Substitutions in an antibody Fv designed against YacB

The target was the YacB protein from Gammaproteobacteria.

Target sequence: MMEVFWTMLASQDRKRIREYIAEQNLMAAIELDERIGYSASSLAGQPYKGRNGRVEGTRELVIHPHFVLVYEVDSQWGKVYILRVTAWHQKFRTS

Starting Fv, numbered sequentially along each chain: VH: QVQLQESGPGLVKPSQTLSLTCSFSGFSLSDSDVLAGWIRQPSGKGLEWLAYIDSDDYKRYNPSLKSRLTISKDTSKNQVSLKITSVTAADTAVYFCARYTHKGLDYWGQGTLVTVSS VL: DIQMTQSTSSLSASVGDRVTITCRASQRNIFFFAWYQQKPGKAVKLLIYYEDTLQSGVPSRFSGSGSGTDYTLTISSLQQEDFATYFCQQESFNTSTFGQGTKLEIK

The two are predicted to dock like this:
Amino acid sequence: MMEVFWTMLASQDRKRIREYIAEQNLMAAIELDERIGYSASSLAGQPYKGRNGRVEGTRELVIHPHFVLVYEVDSQWGKVYILRVTAWHQKFRTS
Amino acid sequence: QVQLQESGPGLVKPSQTLSLTCSFSGFSLSDSDVLAGWIRQPSGKGLEWLAYIDSDDYKRYNPSLKSRLTISKDTSKNQVSLKITSVTAADTAVYFCARYTHKGLDYWGQGTLVTVSS
Amino acid sequence: DIQMTQSTSSLSASVGDRVTITCRASQRNIFFFAWYQQKPGKAVKLLIYYEDTLQSGVPSRFSGSGSGTDYTLTISSLQQEDFATYFCQQESFNTSTFGQGTKLEIK
């Protein structure tokens, strides 16, 4: 079992997504946030189930049709770092 | 080559449970990049999204039908199933399964007609 | 929830025509917009995703545009095989909805 850590950027992404969706649909915001948390936690037991990421050294796990969890596995120290939570569509990405 | 094939009962009586199965070939339901979903189309009407399920068994349902829907998968058979309880004539439709990615519903089955009638 | 309206249910055109099909969302907050083609006896095909990105294998005569609430599918020079029904689709937070469809018929 690996230990999962949330970076400051990923935590900010998660908060921004939750707040954006909650303005329009509170239940959707809760459901997506729960999926984000569940998906990140599942990497403790299955760190390689996401695909190789677009950035070298990262991996990507699809958590919703239009959102991905970007993460990194440090197998030497038994750690998974959640780096970003991003949308596939360019117009919703933070650059 | 990606292919999807629906299988269903054809005719179901009111108040019974409608059960559908979709068989996939050309990709695996264990692929973390894909989801599987169900859409229906009543005769002469538009498309209505029903549900999808991802590789982690996480499920989403159309909120207006959520209490009656159950989606499940059998990864060993590469199949996805949908159940709709307490059917009425309003559930008569062509039922499609589809593969779902960040590009949307990129592959669909040809659909199977289910008629709810006494 | 977000409703998608295709104001035209049927459109007549001839081979070689430029055809535009429109779709309007009831709200601006959609995360995903796509166009699909449906022909009798065939699987539905994805044509355009993310408003304007052409799916692999779709002829370049198809294009999409729009943002916010107003979206269009354009066929620059209609071919015999393009007579079909076209649906728009949005996804927002936890729902997916389709337009009612526009049937493109031979004139």

All structures and binding effects here were predicted by computation, not measured.

Trial 1 made heavy S32N+D54L. Heavy S32 had hydrogen-bonded to the backbone of target K49, and heavy D54 had formed a salt bridge with target R35. Adding the pair was predicted to tighten binding, so this design became the parent, the base for further substitutions. Heavy N32 bonded to the backbone of target E60 and lay against L61, while heavy L54 met target I63. Nonpolar packing may have outweighed the lost charge pairing, though this trial could not divide the credit.

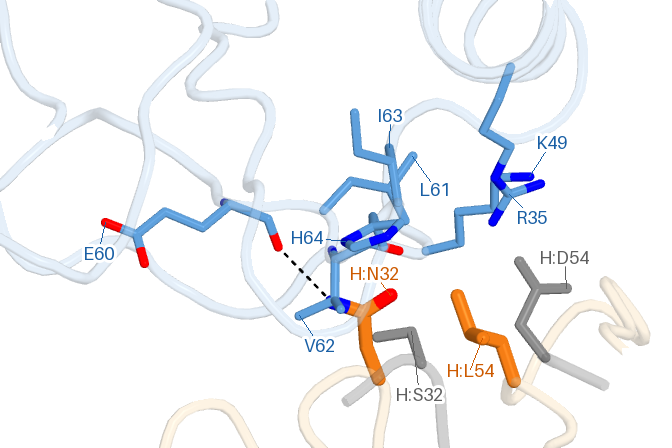
Heavy S32N+D54L, with old side chains gray, new ones orange, and target residues including R35, K49, L61 and I63 blue. Dashes in these pictures mark polar contacts in a single prediction; the text follows the consensus of the predictions, so the two can differ.

Trial 2, heavy H102M, replaced a histidine that touched target W88 and made a backbone hydrogen bond with target H66. The modelled variant gripped about as tightly as the parent and was not kept. Methionine lost the bond but still covered W88, which apparently sufficed.

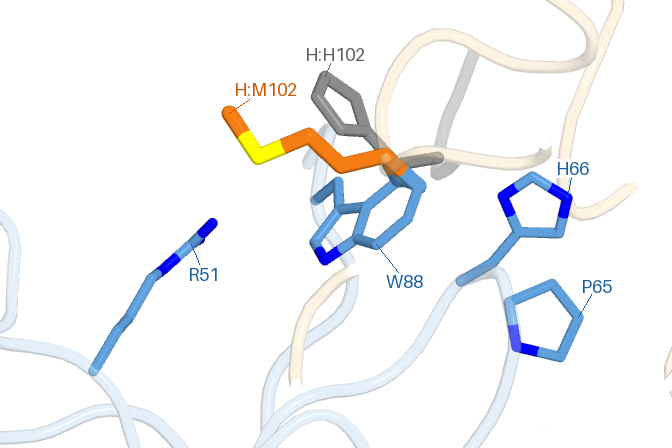
Heavy H102M beside target P65, H66 and W88.

Trial 3 combined heavy R60D + light F31Y. The arginine had paired with target E31, and the phenylalanine had touched target H66, F67 and F92. The computed verdict was a greatly impaired binder, and the parent stayed. The complex could not be modelled reliably, so repulsion between the new aspartate and target E31 was only a conjecture.

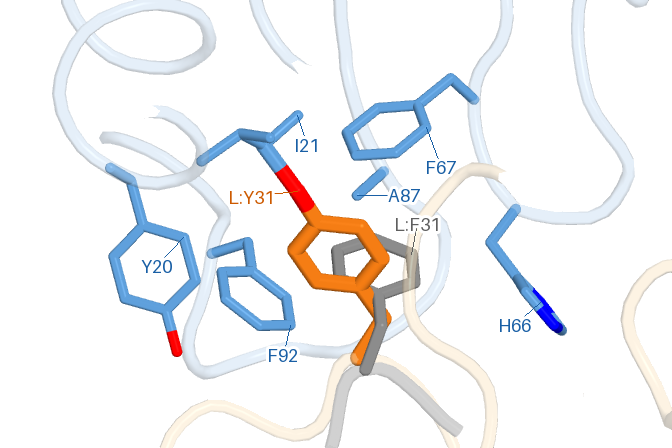
Light F31Y near target H66, F67 and F92.

Trial 4, light F32Y, added a hydroxyl to a ring resting on target H66. Checked computationally, it looked like a wash and was dropped. Tyrosine also rested on H66, suggesting that the hydroxyl added little.

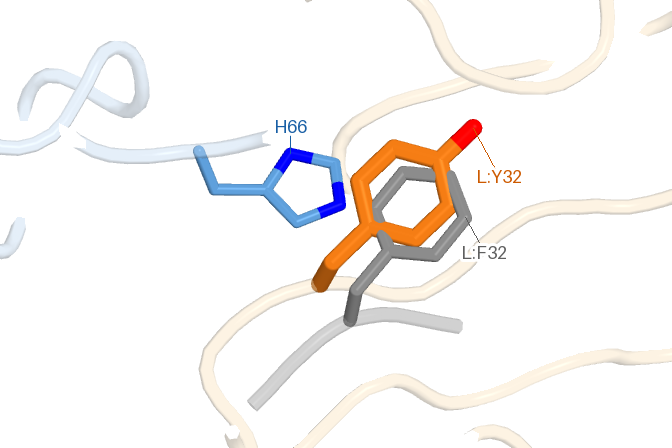
Light F32Y beside target H66.

Trial 5 made heavy D33G + light Y50H. The aspartate had formed a salt bridge with target R51, and the tyrosine had lain against target W88 and H89. The prediction read as probably no real difference in affinity, and the parent stood. Glycine only grazed R51, while histidine preserved the ring contacts. The salt bridge may have been worth little, or was offset by changes elsewhere.

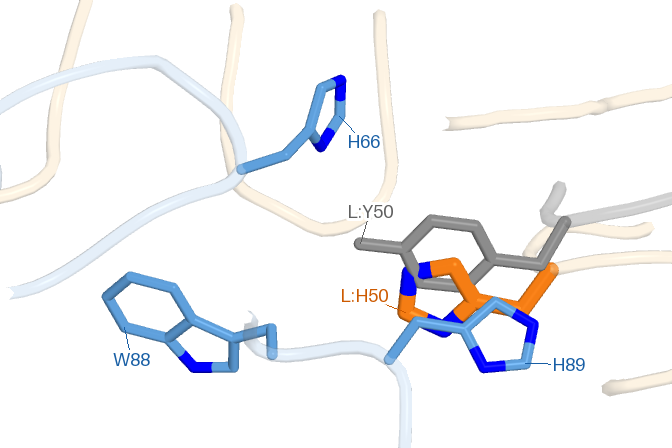
Light Y50H with target H66, W88 and H89.

Trial 6, light F31S, removed the ring touching target H66, F67 and F92. The substitution was expected to leave binding about the same and was not retained. Serine reached only F92, so the other contacts probably contributed little in this parent.

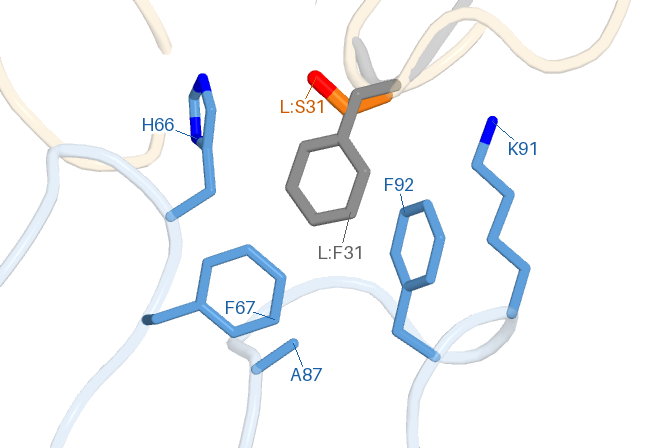
Light F31S near target H66, F67 and F92.

Trial 7, heavy D56F+R60F, replaced the salt-bridge partners of target R35 and E31, respectively. This form was predicted to grip less tightly and was discarded. Heavy F56 leaned on target K49, while heavy F60 scarcely reached target I63 and H64. The rings seemingly gained too little packing to repay the lost charge pairs.

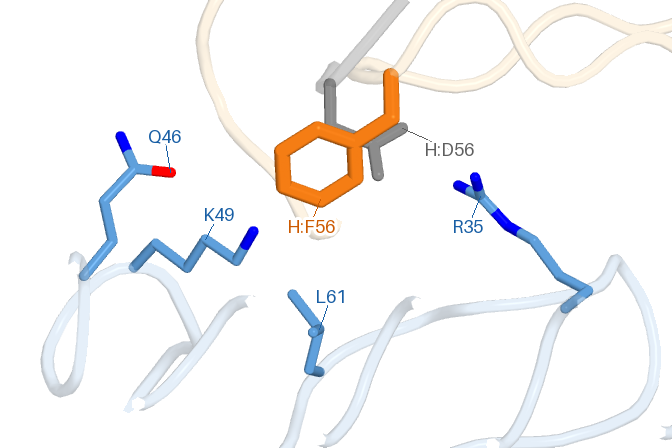
Heavy D56F with target R35, K49 and L61.

Trial 8 made heavy Y52D+T101S + light Y50F. Heavy Y52 had rested on target P65, heavy T101 had brushed P65 and H66, and light Y50 had touched target W88 and H89. The computed verdict was a roughly equivalent binder, leaving the parent unchanged. Heavy D52 found no lasting contact, while the other new residues behaved like their predecessors. Heavy R60 left target E31 for P65, perhaps covering for the missing ring.

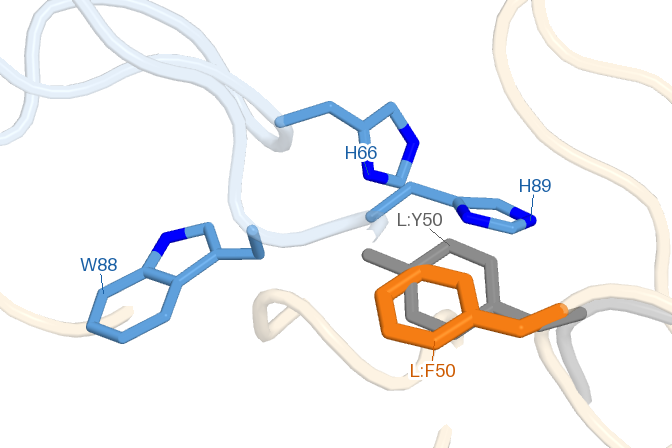
Light Y50F with target H66, W88 and H89.

Trial 9 made heavy V34I+R60L + light N94S. The valine had no consistent target contact, while the arginine held target E31 by a salt bridge and the asparagine held it by a hydrogen bond. In the model this looked like a large upgrade, and it became the parent.

Heavy L60 settled against target P65, whereas heavy I34 and light S94 made no stable contact. The binder also shifted, bringing heavy L35 onto target W88 and heavy L54 onto target H64. Leucine plausibly suited the nonpolar proline ring better than a charged residue or a bulky phenylalanine, but none of these substitutions was tested alone.

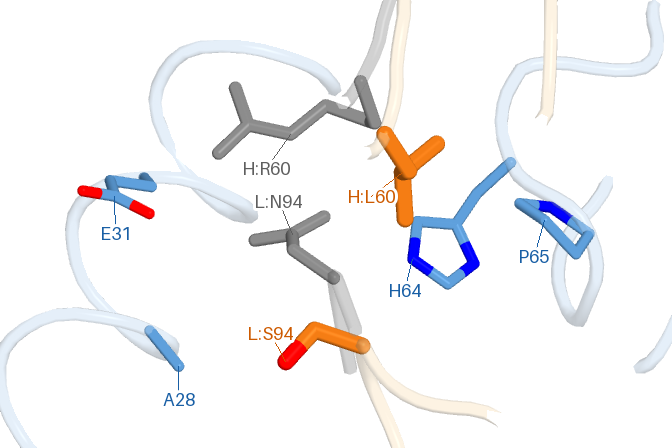
Heavy R60L + light N94S with target A28, E31, H64 and P65.

Trial 10 made heavy L54I + light Y50R+S92T. The leucine had packed against target I63 and H64, the tyrosine against target H89 and Q90, and the serine had skimmed target H66. The prediction pointed to a large loss in affinity, so the parent stayed. Heavy I54 touched target P65 instead, and heavy N32 lost its packing on target L61 and V62. Light R50 hydrogen-bonded to target Q90 and the H89 backbone but lay against K91, while light T92 made a backbone bond with target H66. Isoleucine's different branching or arginine's positive charge beside a lysine could have been responsible.

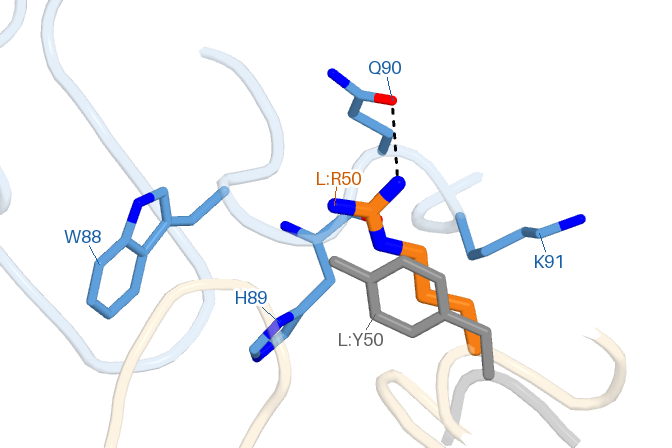
Light Y50R with target W88, H89, Q90 and K91.

Trial 11, heavy L54M, changed only the leucine on target I63 and H64. It was predicted to make binding little different and was not adopted. Methionine kept those contacts and reached target V62, suggesting that a flexible nonpolar chain could serve equally well.

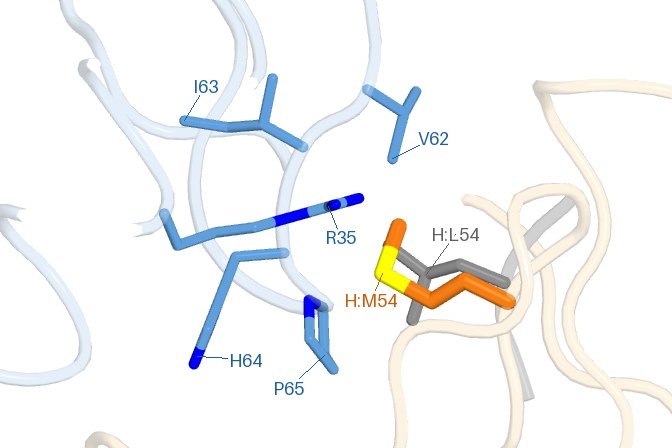
Heavy L54M along target V62, I63 and H64.

Trial 12, heavy L54D, returned the same leucine on target I63 and H64 to the starting aspartate. The modelled variant gripped far less tightly and was set aside. No dependable binding geometry emerged, so its contacts could not be read. This lone reversal nevertheless suggested that the patch favored nonpolar packing over charge, and that heavy D54L had mattered in trial 1.

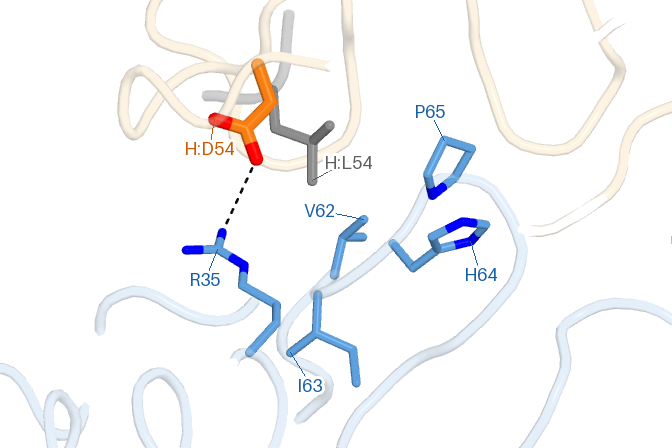
Heavy L54D near target R35, I63 and H64.

Trial 13, light Y50S, replaced the ring lying on target H89 and Q90. The computed verdict was an improved binder, which became the parent. Serine gave up that packing and hydrogen-bonded to the H89 backbone. Arginine had also made such a bond, so serine's advantage may have been making it without bulk or charge near target K91. Histidine and phenylalanine, tried in combinations on an earlier parent, had merely preserved ring packing.

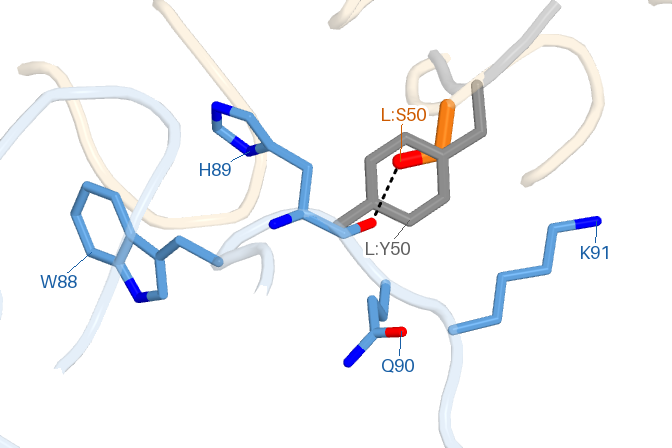
Light Y50S with target W88, H89, Q90 and K91.

Trial 14 made heavy Y100V+H102S. The tyrosine had touched target P65, W88 and H89 and hydrogen-bonded to H89. The histidine had touched W88 and made a backbone bond with H89. Checked computationally, the pair looked like a severe downgrade and was rejected. Heavy S102 retained the histidine's contacts, but heavy V100 hardly reached even W88. Losing the tyrosine was therefore the likelier cause, though it was not isolated.

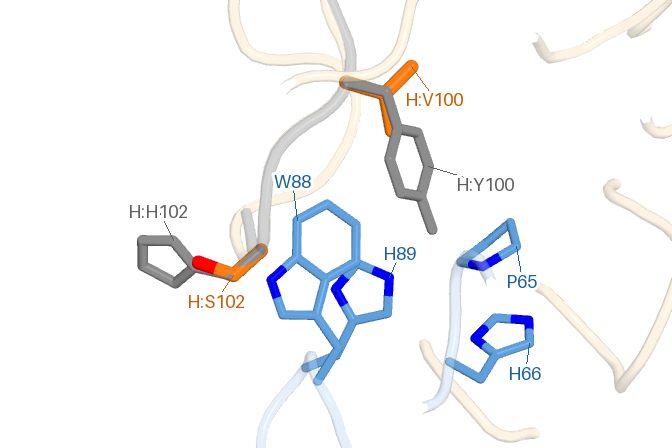
Heavy Y100V+H102S with target P65, H66, W88 and H89.

Trial 15, light E91S, shortened a side chain that hydrogen-bonded to target H66. The prediction read as a probable loss in affinity, and the parent stood. Serine touched H66 without bonding to it, and heavy N32 and L54 lost their holds on target V62 and H64, despite new contacts elsewhere. Glutamate's reach and ability to accept a hydrogen bond probably helped seat the binder.

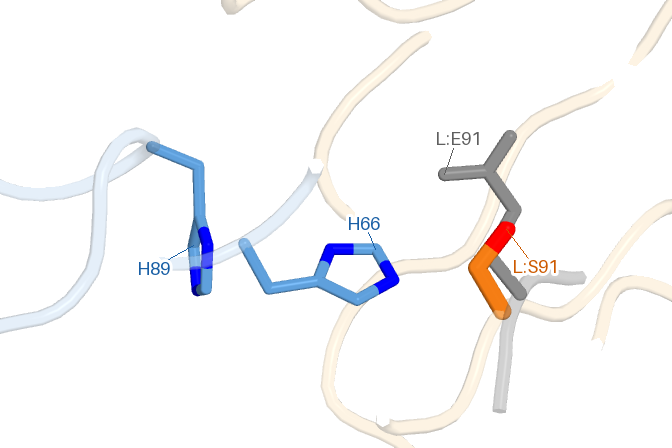
Light E91S with target H66 and H89.

The best design overall came from trial 13 and carried heavy S32N+V34I+D54L+R60L and light Y50S+N94S. It was predicted to bind far better than the start, with a confidently modelled interface.

Final Fv: VH: QVQLQESGPGLVKPSQTLSLTCSFSGFSLSDNDILAGWIRQPSGKGLEWLAYILSDDYKLYNPSLKSRLTISKDTSKNQVSLKITSVTAADTAVYFCARYTHKGLDYWGQGTLVTVSS VL: DIQMTQSTSSLSASVGDRVTITCRASQRNIFFFAWYQQKPGKAVKLLIYSEDTLQSGVPSRFSGSGSGTDYTLTISSLQQEDFATYFCQQESFSTSTFGQGTKLEIK

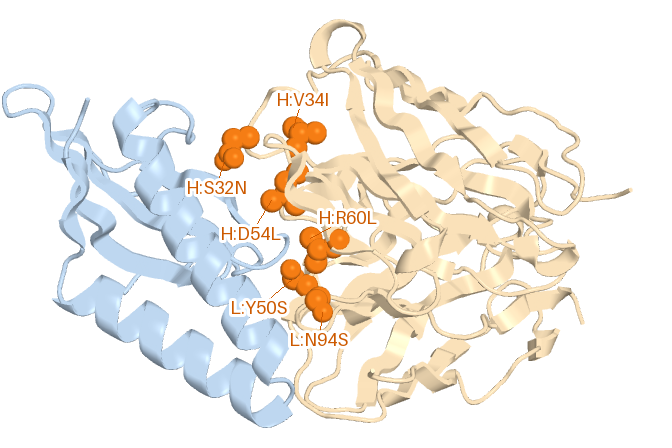
The whole final complex, with the target pale blue, the binder pale orange, and side chains that differ from the start as orange spheres.

The predictions favored nonpolar packing along target I63 to P65, with leucine or methionine at heavy 54 and, on evidence from combined substitutions, leucine at heavy 60. Nearby, heavy N32 bonded to the target backbone. Around target H66, W88 and H89, they favored a large hydrogen-bonding ring at heavy 100, a long acceptor such as glutamate at light 91, and a small polar residue at light 50. Light F93 packed broadly against target I21, A28, L32, H64 and F67 but was never varied, while light 31, light 32 and heavy 102 each tolerated a substitution in an earlier parent.

The clearest things to avoid were aspartate at heavy 54 and serine at light 91. Less certainly, because they came in combinations, the predictions also disfavored shrinking heavy Y100, isoleucine at heavy 54, aspartate or phenylalanine at heavy 60, arginine at light 50, and giving up the salt bridge between heavy D56 and target R35.